# Tracing substitutions in a minibinder for an AcrR family regulator

The target is an AcrR family transcriptional regulator from Actinomycetes.

Target sequence: MPGRPRDPALDAAILRATFEFVEEEGYRRLSIEGIAARSGVHKQAIYRRYRSKGELVLAALGRFAAERLPTPDTGSLRDDLVTLLTATFAAQRGASGQLNRALAVEALQDERFAARLWTELIEPRRAVVRAMIDRAAERGEITGANPDFFVDLVYGPMWYRLLFDIPALDDSYAARLADTVLAAARGPRTA

Starting binder sequence: MSEDDLFSALLKAAIDAGVIDDRDDDESFERAVEIFREMQAIYDRYGGDPERFAEEMRRLFEKHR

The two are predicted to dock like this:
């Protein structure tokens, strides 16, 4: 009388194995066989849960972002941005960066996947920054115009460097970007 | 035989028969998922009827060959 057992521990094991595989072997070598071997699950458990390699990678990166990236609320837009960007850029220097590049390539080739990437990963991360900007405007720290433009300024340089493999997404770059965004958000000419 | 052992054997048989291409590119992965889900649907409906299950599995392999 078998049904298909659904074990949340298997989901976690598959996604952890995916992330760890990329960290150790690189994205180019990522294979369903390799994930199965590392996680100790059969390939059918993976096929049962994910419709594509891109879906698997999106889920793995989404889990990482939710578990490891901060959502700071210190009362200072500068401190919140520096904290967020420092952690985010550190992650991009490892598996997260490789996975983000892979997702971007798939999104350029598949409109339905691009929409899922936006909804399931990109917009949630943008929402964290939008909330920071909104709180800073409520505090009177900034003028509070057009938060989506400033969210673009926060993430745009990261994607540019990541996609073209331009060093260095490091702490210094994170601090300079945060200062630049803050200066722009305080100006009377922000729209 | 456990359900996991059954599906492992079915997936191996499908690969050996050329029904599933075991390459790890996106098209091959999506194709494998599609066929696996058909296998699962057959099992869900006919898992308690070995003759019917075998017949439907043979039809699936033939359809995708």
């Amino acid at each position: 009388m078998p049904g298909r057992p659904r074990d949340p521990a298997l989901d976690a094991a598959i996604l952890r194995a995916t992330f760890e595989f990329v960290e150790e072997e690189g994205y180019r070598r990522l294979s369903i066989e390799g994930i199965a071997a590392r996680s100790g699950v059969h390939k059918q458990a993976i096929y049962r849960r994910y419709r594509s390699k891109g879906e698997l990678v999106l889920a793995a990166l989404g889990r990482f972002a939710a578990e490891r990236l901060p959502t700071p609320d210190t009362g200072s837009l500068r401190d919140d941005l520096v904290t967020l960007l420092t952690a985010t850029f550190a992650a991009q220097r490892g598996a997260s960066g490789q996975l983000n590049r892979a997702l971007a390539v798939e999104a350029l080739q598949d409109e339905r996947f691009a929409a899922r990437l936006w909804t399931e990963l990109i917009e949630p991360r943008r929402a964290v920054v939008r909330a920071m900007i909104d709180r800073a405007a409520e505090r009177g720290e900034i003028t509070g115009a057009n938060p989506d433009f400033f969210v673009d300024l926060v993430y745009g340089p990261m994607w540019y460097r990541l996609l073209f493999d331009i060093p260095a997404l490091d702490d210094s770059y994170a601090a300079r970007l945060a200062d630049t965004v803050l200066a722009a958000a305080r100006g009377p000419r922000t729209a | 035989m456990s359900e996991d052992d059954l599906f492992s054997a079915l997936l191996k048989a499908a690969i050996d028969a050329g029904v599933i291409d075991d390459r790890d590119d996106d098209e091959s992965f999506e194709r494998a998922v599609e066929i696996f889900r058909e296998m699962q649907a057959i099992y869900d409906r006919y898992g308690g009827d070995p003759e019917r299950f075998a017949e439907e599995m043979r039809r699936l392999f033939e359809k995708h060959r």

All structures and binding effects described here are computed predictions, not measurements.

## 1. S8D

The first candidate changes S8, in the binder's first helix, which hydrogen-bonds to target H42 and Q44. Predicted affinity after S8D is essentially unchanged, so the starting design remains the running best.

The aspartate bonds to and rests against H42 but lets go of Q44. Several contacts shift elsewhere, and the gains and losses may cancel.

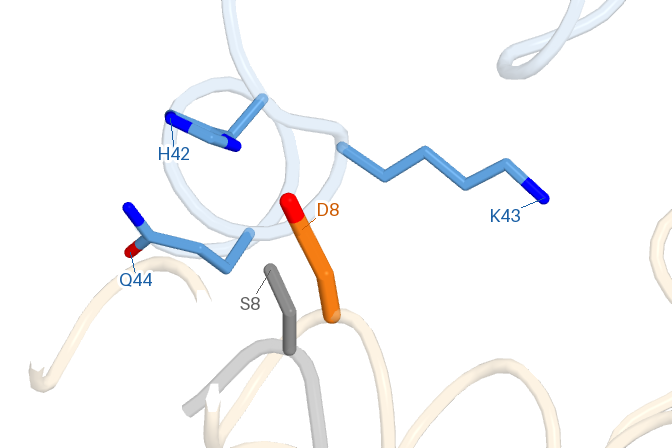
S8D beside target H42, K43 and Q44, with the old side chain gray, the new one orange and target residues blue. Here and below, any dashes link polar atoms that lie close in one sampled model; a bond that most other predictions lack is treated as absent in the text.

## 2. D4L

Binder D4, a turn earlier, lies against target H42 and makes a backbone hydrogen bond with target Q44. The predicted effect of D4L on binding is detrimental, and D4 stays.

This candidate cannot be placed reliably on the target, so its contacts offer no explanation. Leucine may simply suit these polar neighbors less well.

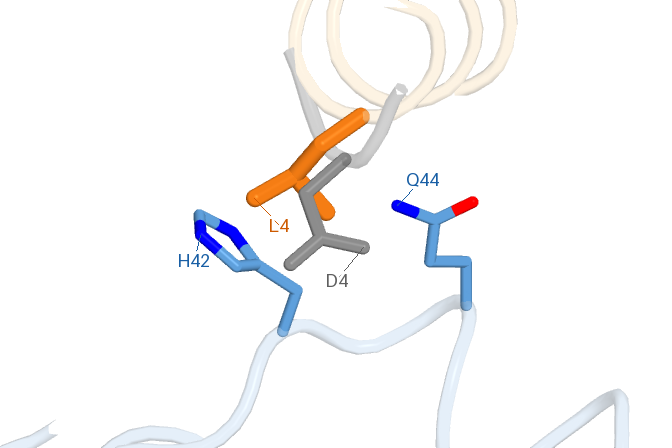
D4L with target H42 and Q44.

## 3. L11P

L11, also in the binder's first helix, sits against target Q44 and Y47. With L11P in place, the target is predicted to be engaged far worse than by the running best, which keeps its leucine.

No dependable bound arrangement emerges. Proline lacks the backbone NH that helical hydrogen bonding needs, so it probably distorts the helix as well as removing leucine's packing.

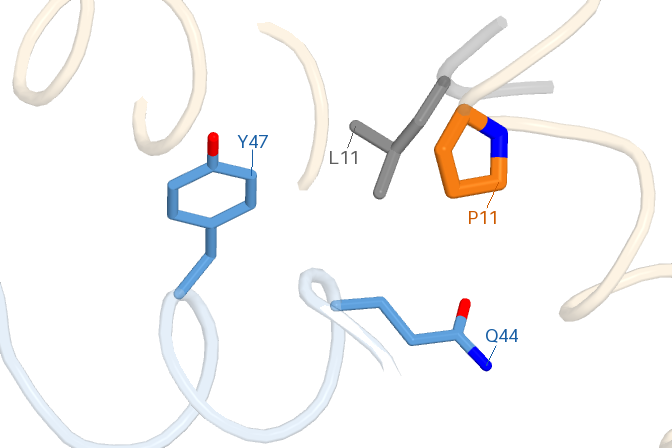
L11P with target Q44 and Y47.

## 4. Q40E

Q40, in the binder's second helix, only grazes target R4 and R48. Predicted affinity improves after Q40E, and this candidate becomes the running best.

E40 lies against R4 and forms salt bridges with both arginines. Glutamate has nearly the shape of glutamine, so the added negative charge is the likely benefit. Elsewhere, binder D24 gains a backbone hydrogen bond with target K53, while binder D22 comes near the similarly charged target E33.

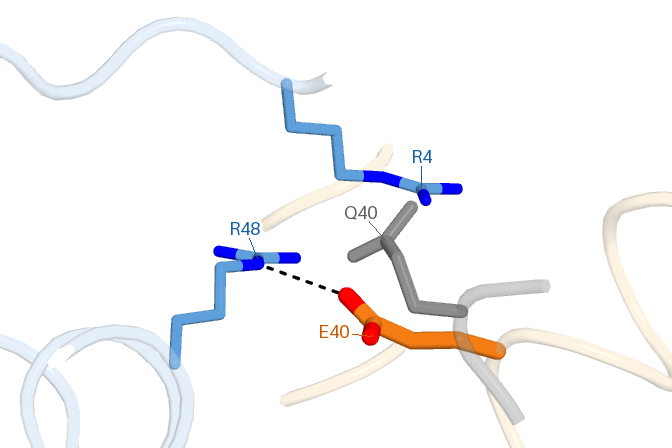
Q40E with target R4 and R48.

## 5. D24N

In the binder's loop, D24 touches target S31 and I32, hydrogen-bonds to the I32 backbone and has that backbone bond with K53. The computed effect of D24N on binding is about neutral, and it is not carried forward.

The asparagine keeps S31 and K53, but leaves I32 to bond with the backbone of target R28 and L30. Its amide can donate hydrogen bonds as well as accept them, which may allow an even exchange of partners.

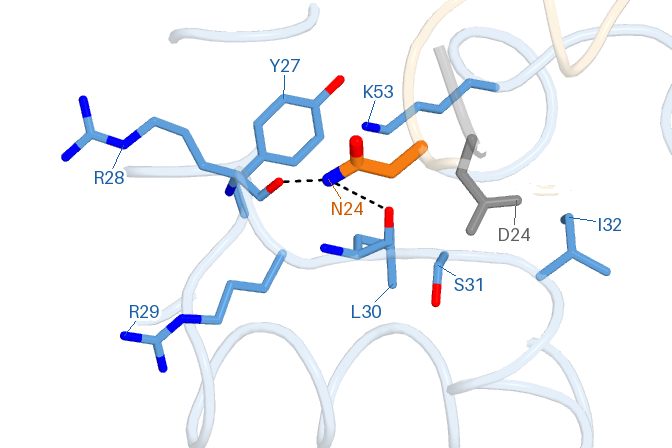
D24N among target residues including R28, L30, S31, I32 and K53.

## 6. E40I

Isoleucine replaces binder E40, the salt-bridge partner of target R4 and R48. With E40I in place, the target is predicted to be engaged about as well as by the running best, which retains E40.

The position's salt bridges disappear, but I40 and binder F7 both settle against R48, and binder E3 against R4. Arginine has a nonpolar stem as well as a charged tip, so packing plausibly compensates for the lost charge pairing.

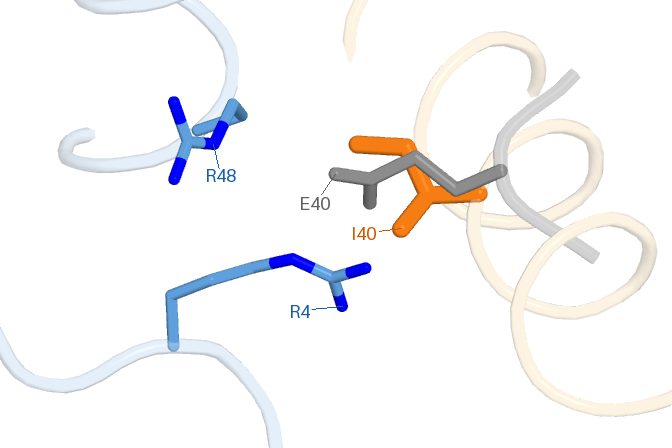
E40I with target R4 and R48.

## 7. E40K

Lysine now replaces the same binder glutamate, reversing the charge that pairs with target R4 and R48. Predicted affinity after E40K falls sharply, and E40 stays.

K40 finds no stable partner, and binder E3 and D44 both lose their salt bridges with R4. Repulsion between the lysine and the arginines probably unsettles the neighboring pairs too.

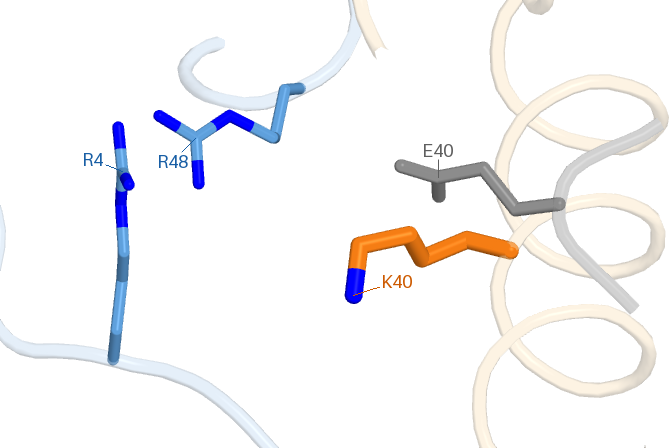
E40K with target R4 and R48.

## 8. E40A

Alanine cuts the binder side chain that reaches target R4 and R48 down to a methyl group. The modelled effect of E40A on binding is unfavorable, so the running best stands.

A40 merely brushes target M1 and P2, and binder D44 loses its bridge to R4. Taken together, the variants suggest that this position should engage the arginines through either negative charge or nonpolar bulk. Alanine offers neither.

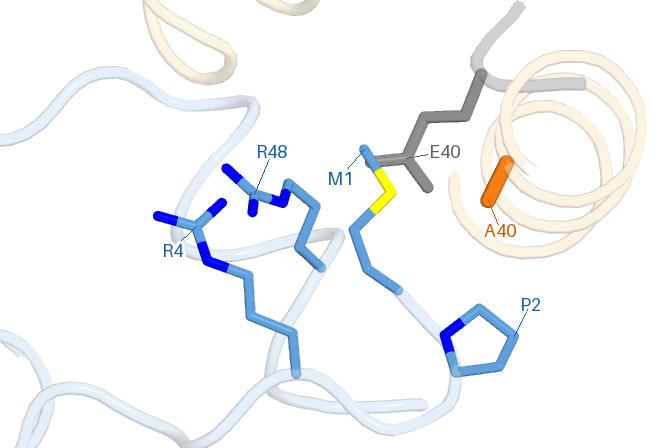
E40A with target M1, P2, R4 and R48.

## 9. F36M

F36, in the binder's second helix, rests against target Q44, Y47 and R48. With F36M in place, the target is predicted to be engaged better than before. The new running best carries Q40E and F36M.

Methionine touches the same residues, while target R48 gains a salt bridge from binder E3 and packing from binder F7. A flexible chain may let these neighbors settle better than a rigid ring does. In the loop, binder D22 moves clear of target E33, and binder D24 loses its bond with target K53.

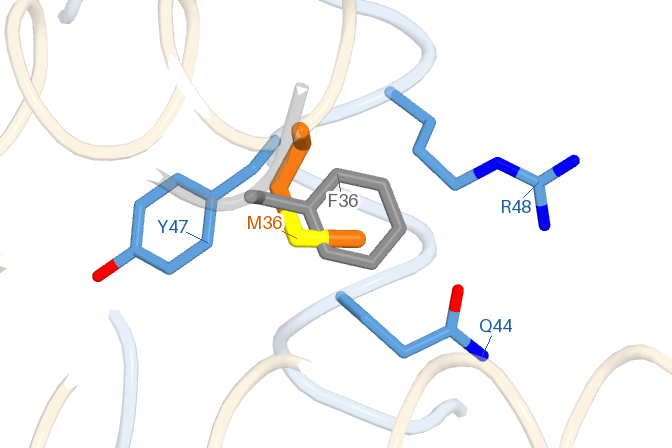
F36M with target Q44, Y47 and R48.

## 10. F29L

Early in the binder's second helix, F29 nestles among target I32, Y47, Y50, R51, S52 and K53. Computed affinity after F29L is greatly reduced, and F29 is retained.

Leucine keeps much of this packing but misses Y50 and R51. Being hydrophobic is apparently not enough: the site seems to need the reach and broad face of the ring.

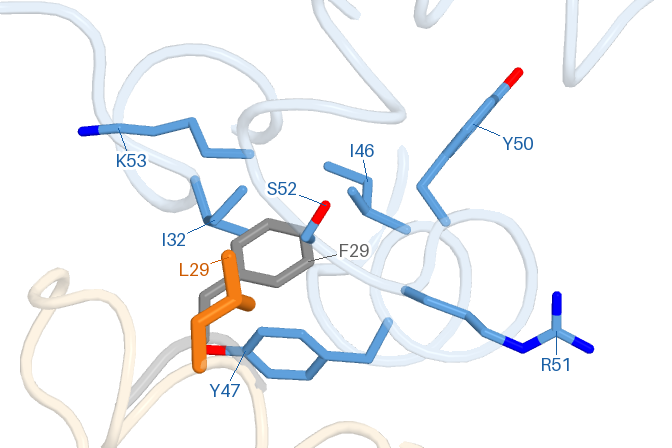
F29L among target residues including I32, Y47, Y50 and R51.

## 11. F29K

Lysine next replaces the binder ring lodged among target I32, Y47 and Y50 through K53. The predicted effect of F29K on binding is severely detrimental, so F29 again stays.

The bound structure is too uncertain to read contacts from. Lysine likely fills the space poorly while bringing positive charge near target R51 and K53.

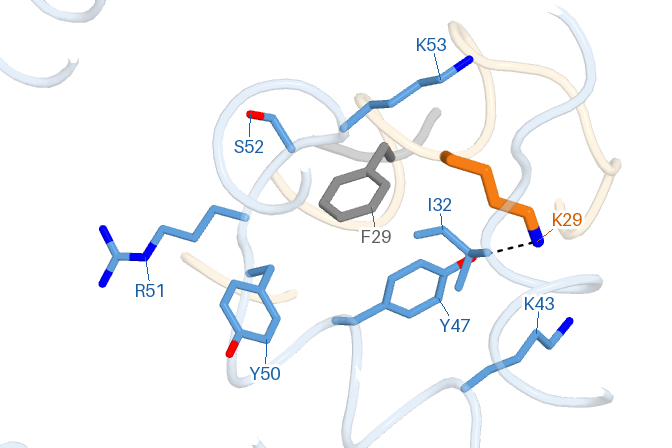
F29K among target residues including I32, Y47, R51 and K53.

## 12. E30L

The adjacent binder residue, E30, has only glancing contact with target R51 and S52. With E30L in place, predicted engagement of the target roughly matches the running best, and the substitution is set aside.

L30 leans on S52, but this small polar residue probably offers leucine little surface to bury.

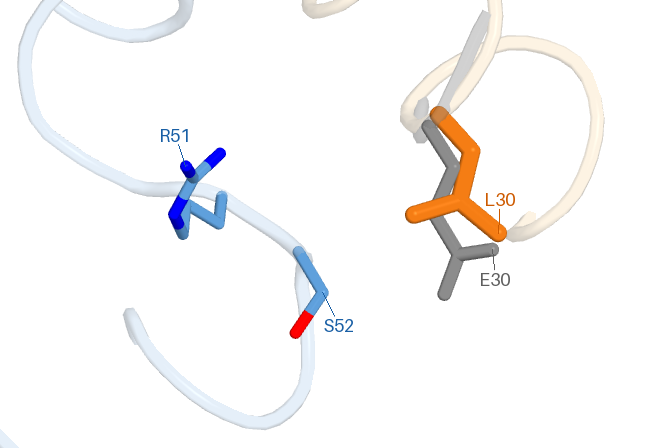
E30L with target R51 and S52.

## 13. E30W

This candidate puts tryptophan where binder E30 skims target R51 and S52. Predicted affinity after E30W drops steeply, and E30 remains.

W30 makes no lasting contact with the target, which does not explain so large a loss. Since leucine removes the same charge without apparent cost, the ring's bulk is the likelier cause.

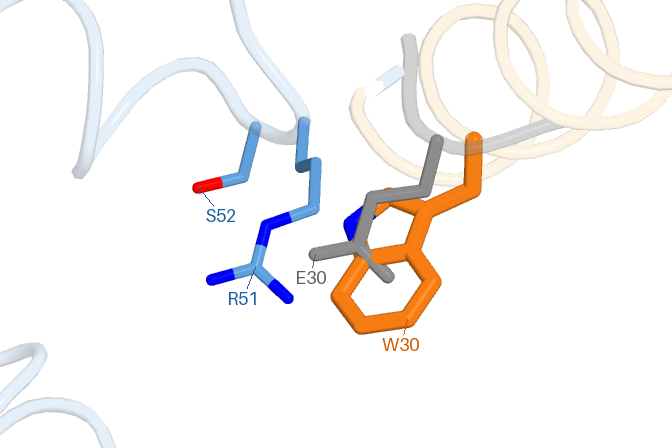
E30W with target R51 and S52.

## 14. L11M

In the running best, binder L11 lies against target K43, Q44 and Y47. The modelled effect of L11M on binding is roughly neutral, and leucine is kept.

Methionine has the same partners. Unlike proline, both leucine and methionine fit readily into a helix, which may be why either can supply this nonpolar packing.

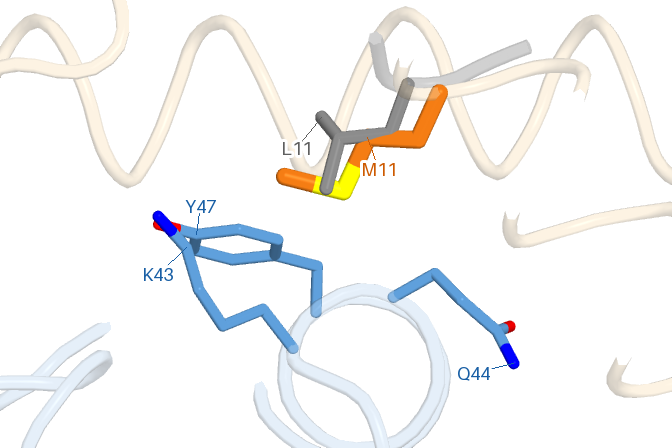
L11M with target K43, Q44 and Y47.

## 15. D22Y

D22, in the binder's loop, forms a salt bridge with target K43. With D22Y in place, the target is predicted to be held much more weakly than by the running best, so D22 stays.

Tyrosine hydrogen-bonds to target E33 and touches both E33 and Y47, but the salt bridge is gone. The new contacts apparently cannot repay that loss, or the cost of fitting a ring into the loop.

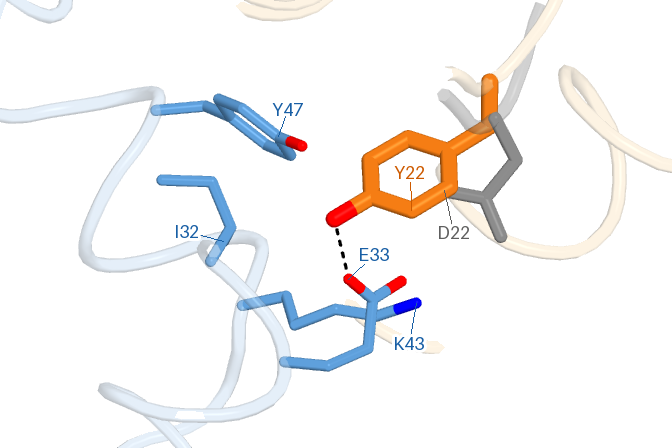
D22Y with target I32, E33, K43 and Y47.

## 16. D24E

Binder D24 now touches target S31 and hydrogen-bonds to the backbone of target I32. Predicted affinity after D24E is improved, and the substitution joins the running best.

E24 preserves those contacts, adds packing against I32 and also bonds to the backbone of target E33. The extra methylene probably carries the carboxylate closer to the backbone NH groups at the start of this target helix. Where asparagine trades partners, glutamate adds to them.

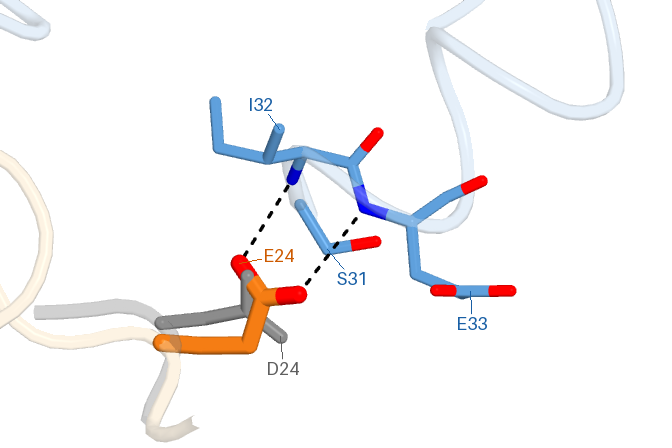
D24E with target S31, I32 and E33.

## 17. S8D

S8D returns in a background where binder S8 only lightly touches target H42 and Q44. Its predicted effect on binding is again about neutral, and serine is kept.

D8 hydrogen-bonds to H42 and rests against it. The cost of stripping water from a carboxylate may offset what the bond provides.

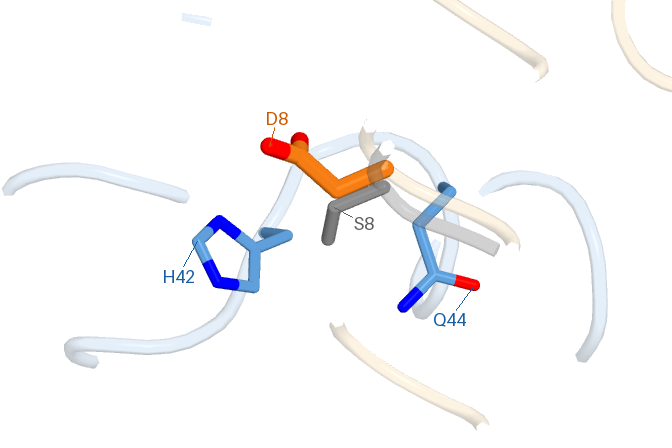
S8D with target H42 and Q44.

## The overall best design

The best design combines D24E, F36M and Q40E. It is predicted to bind far better than the starting design, and its interface is modelled with confidence.

Final binder sequence: MSEDDLFSALLKAAIDAGVIDDREDDESFERAVEIMREMEAIYDRYGGDPERFAEEMRRLFEKHR

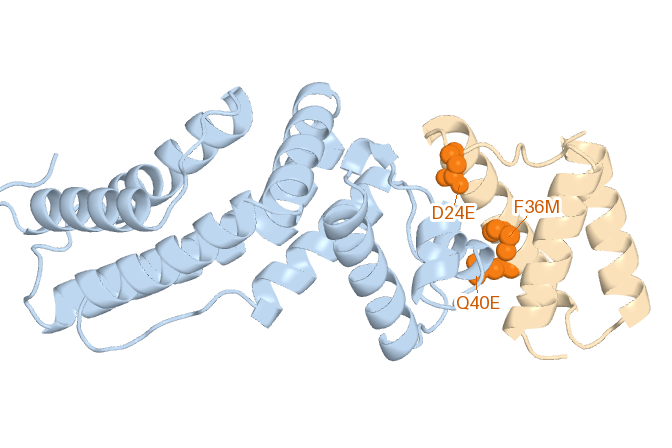
The final complex, with the target pale blue, the binder pale orange and the side chains changed by D24E, F36M and Q40E as orange spheres.

## What this target wants from a binder

The predictions favor a nonpolar center flanked by acidic side chains. Binder F29 anchors that center against target I32, I46, Y47 and Y50 through K53, and neither leucine nor lysine can stand in for its ring. Binder position 11 accepts leucine or methionine, while position 36 prefers methionine to phenylalanine beside target Q44 and R48. Binder F7, A32 and V33 add packing, though no candidate tests them.

Around the center, the predictions favor binder D22 opposite target K43, and the longer reach of binder E24 toward the backbone of target I32 and E33. At binder position 40, glutamate pairs with target R48 in the final design, and isoleucine does about as well. The substitutions tried at binder positions 8 and 30 bring no predicted gain, even when they add contact.

In the binder, the predictions argue against proline at helical position 11, lysine or alanine at 40, leucine at 4, tyrosine at 22 and tryptophan at 30.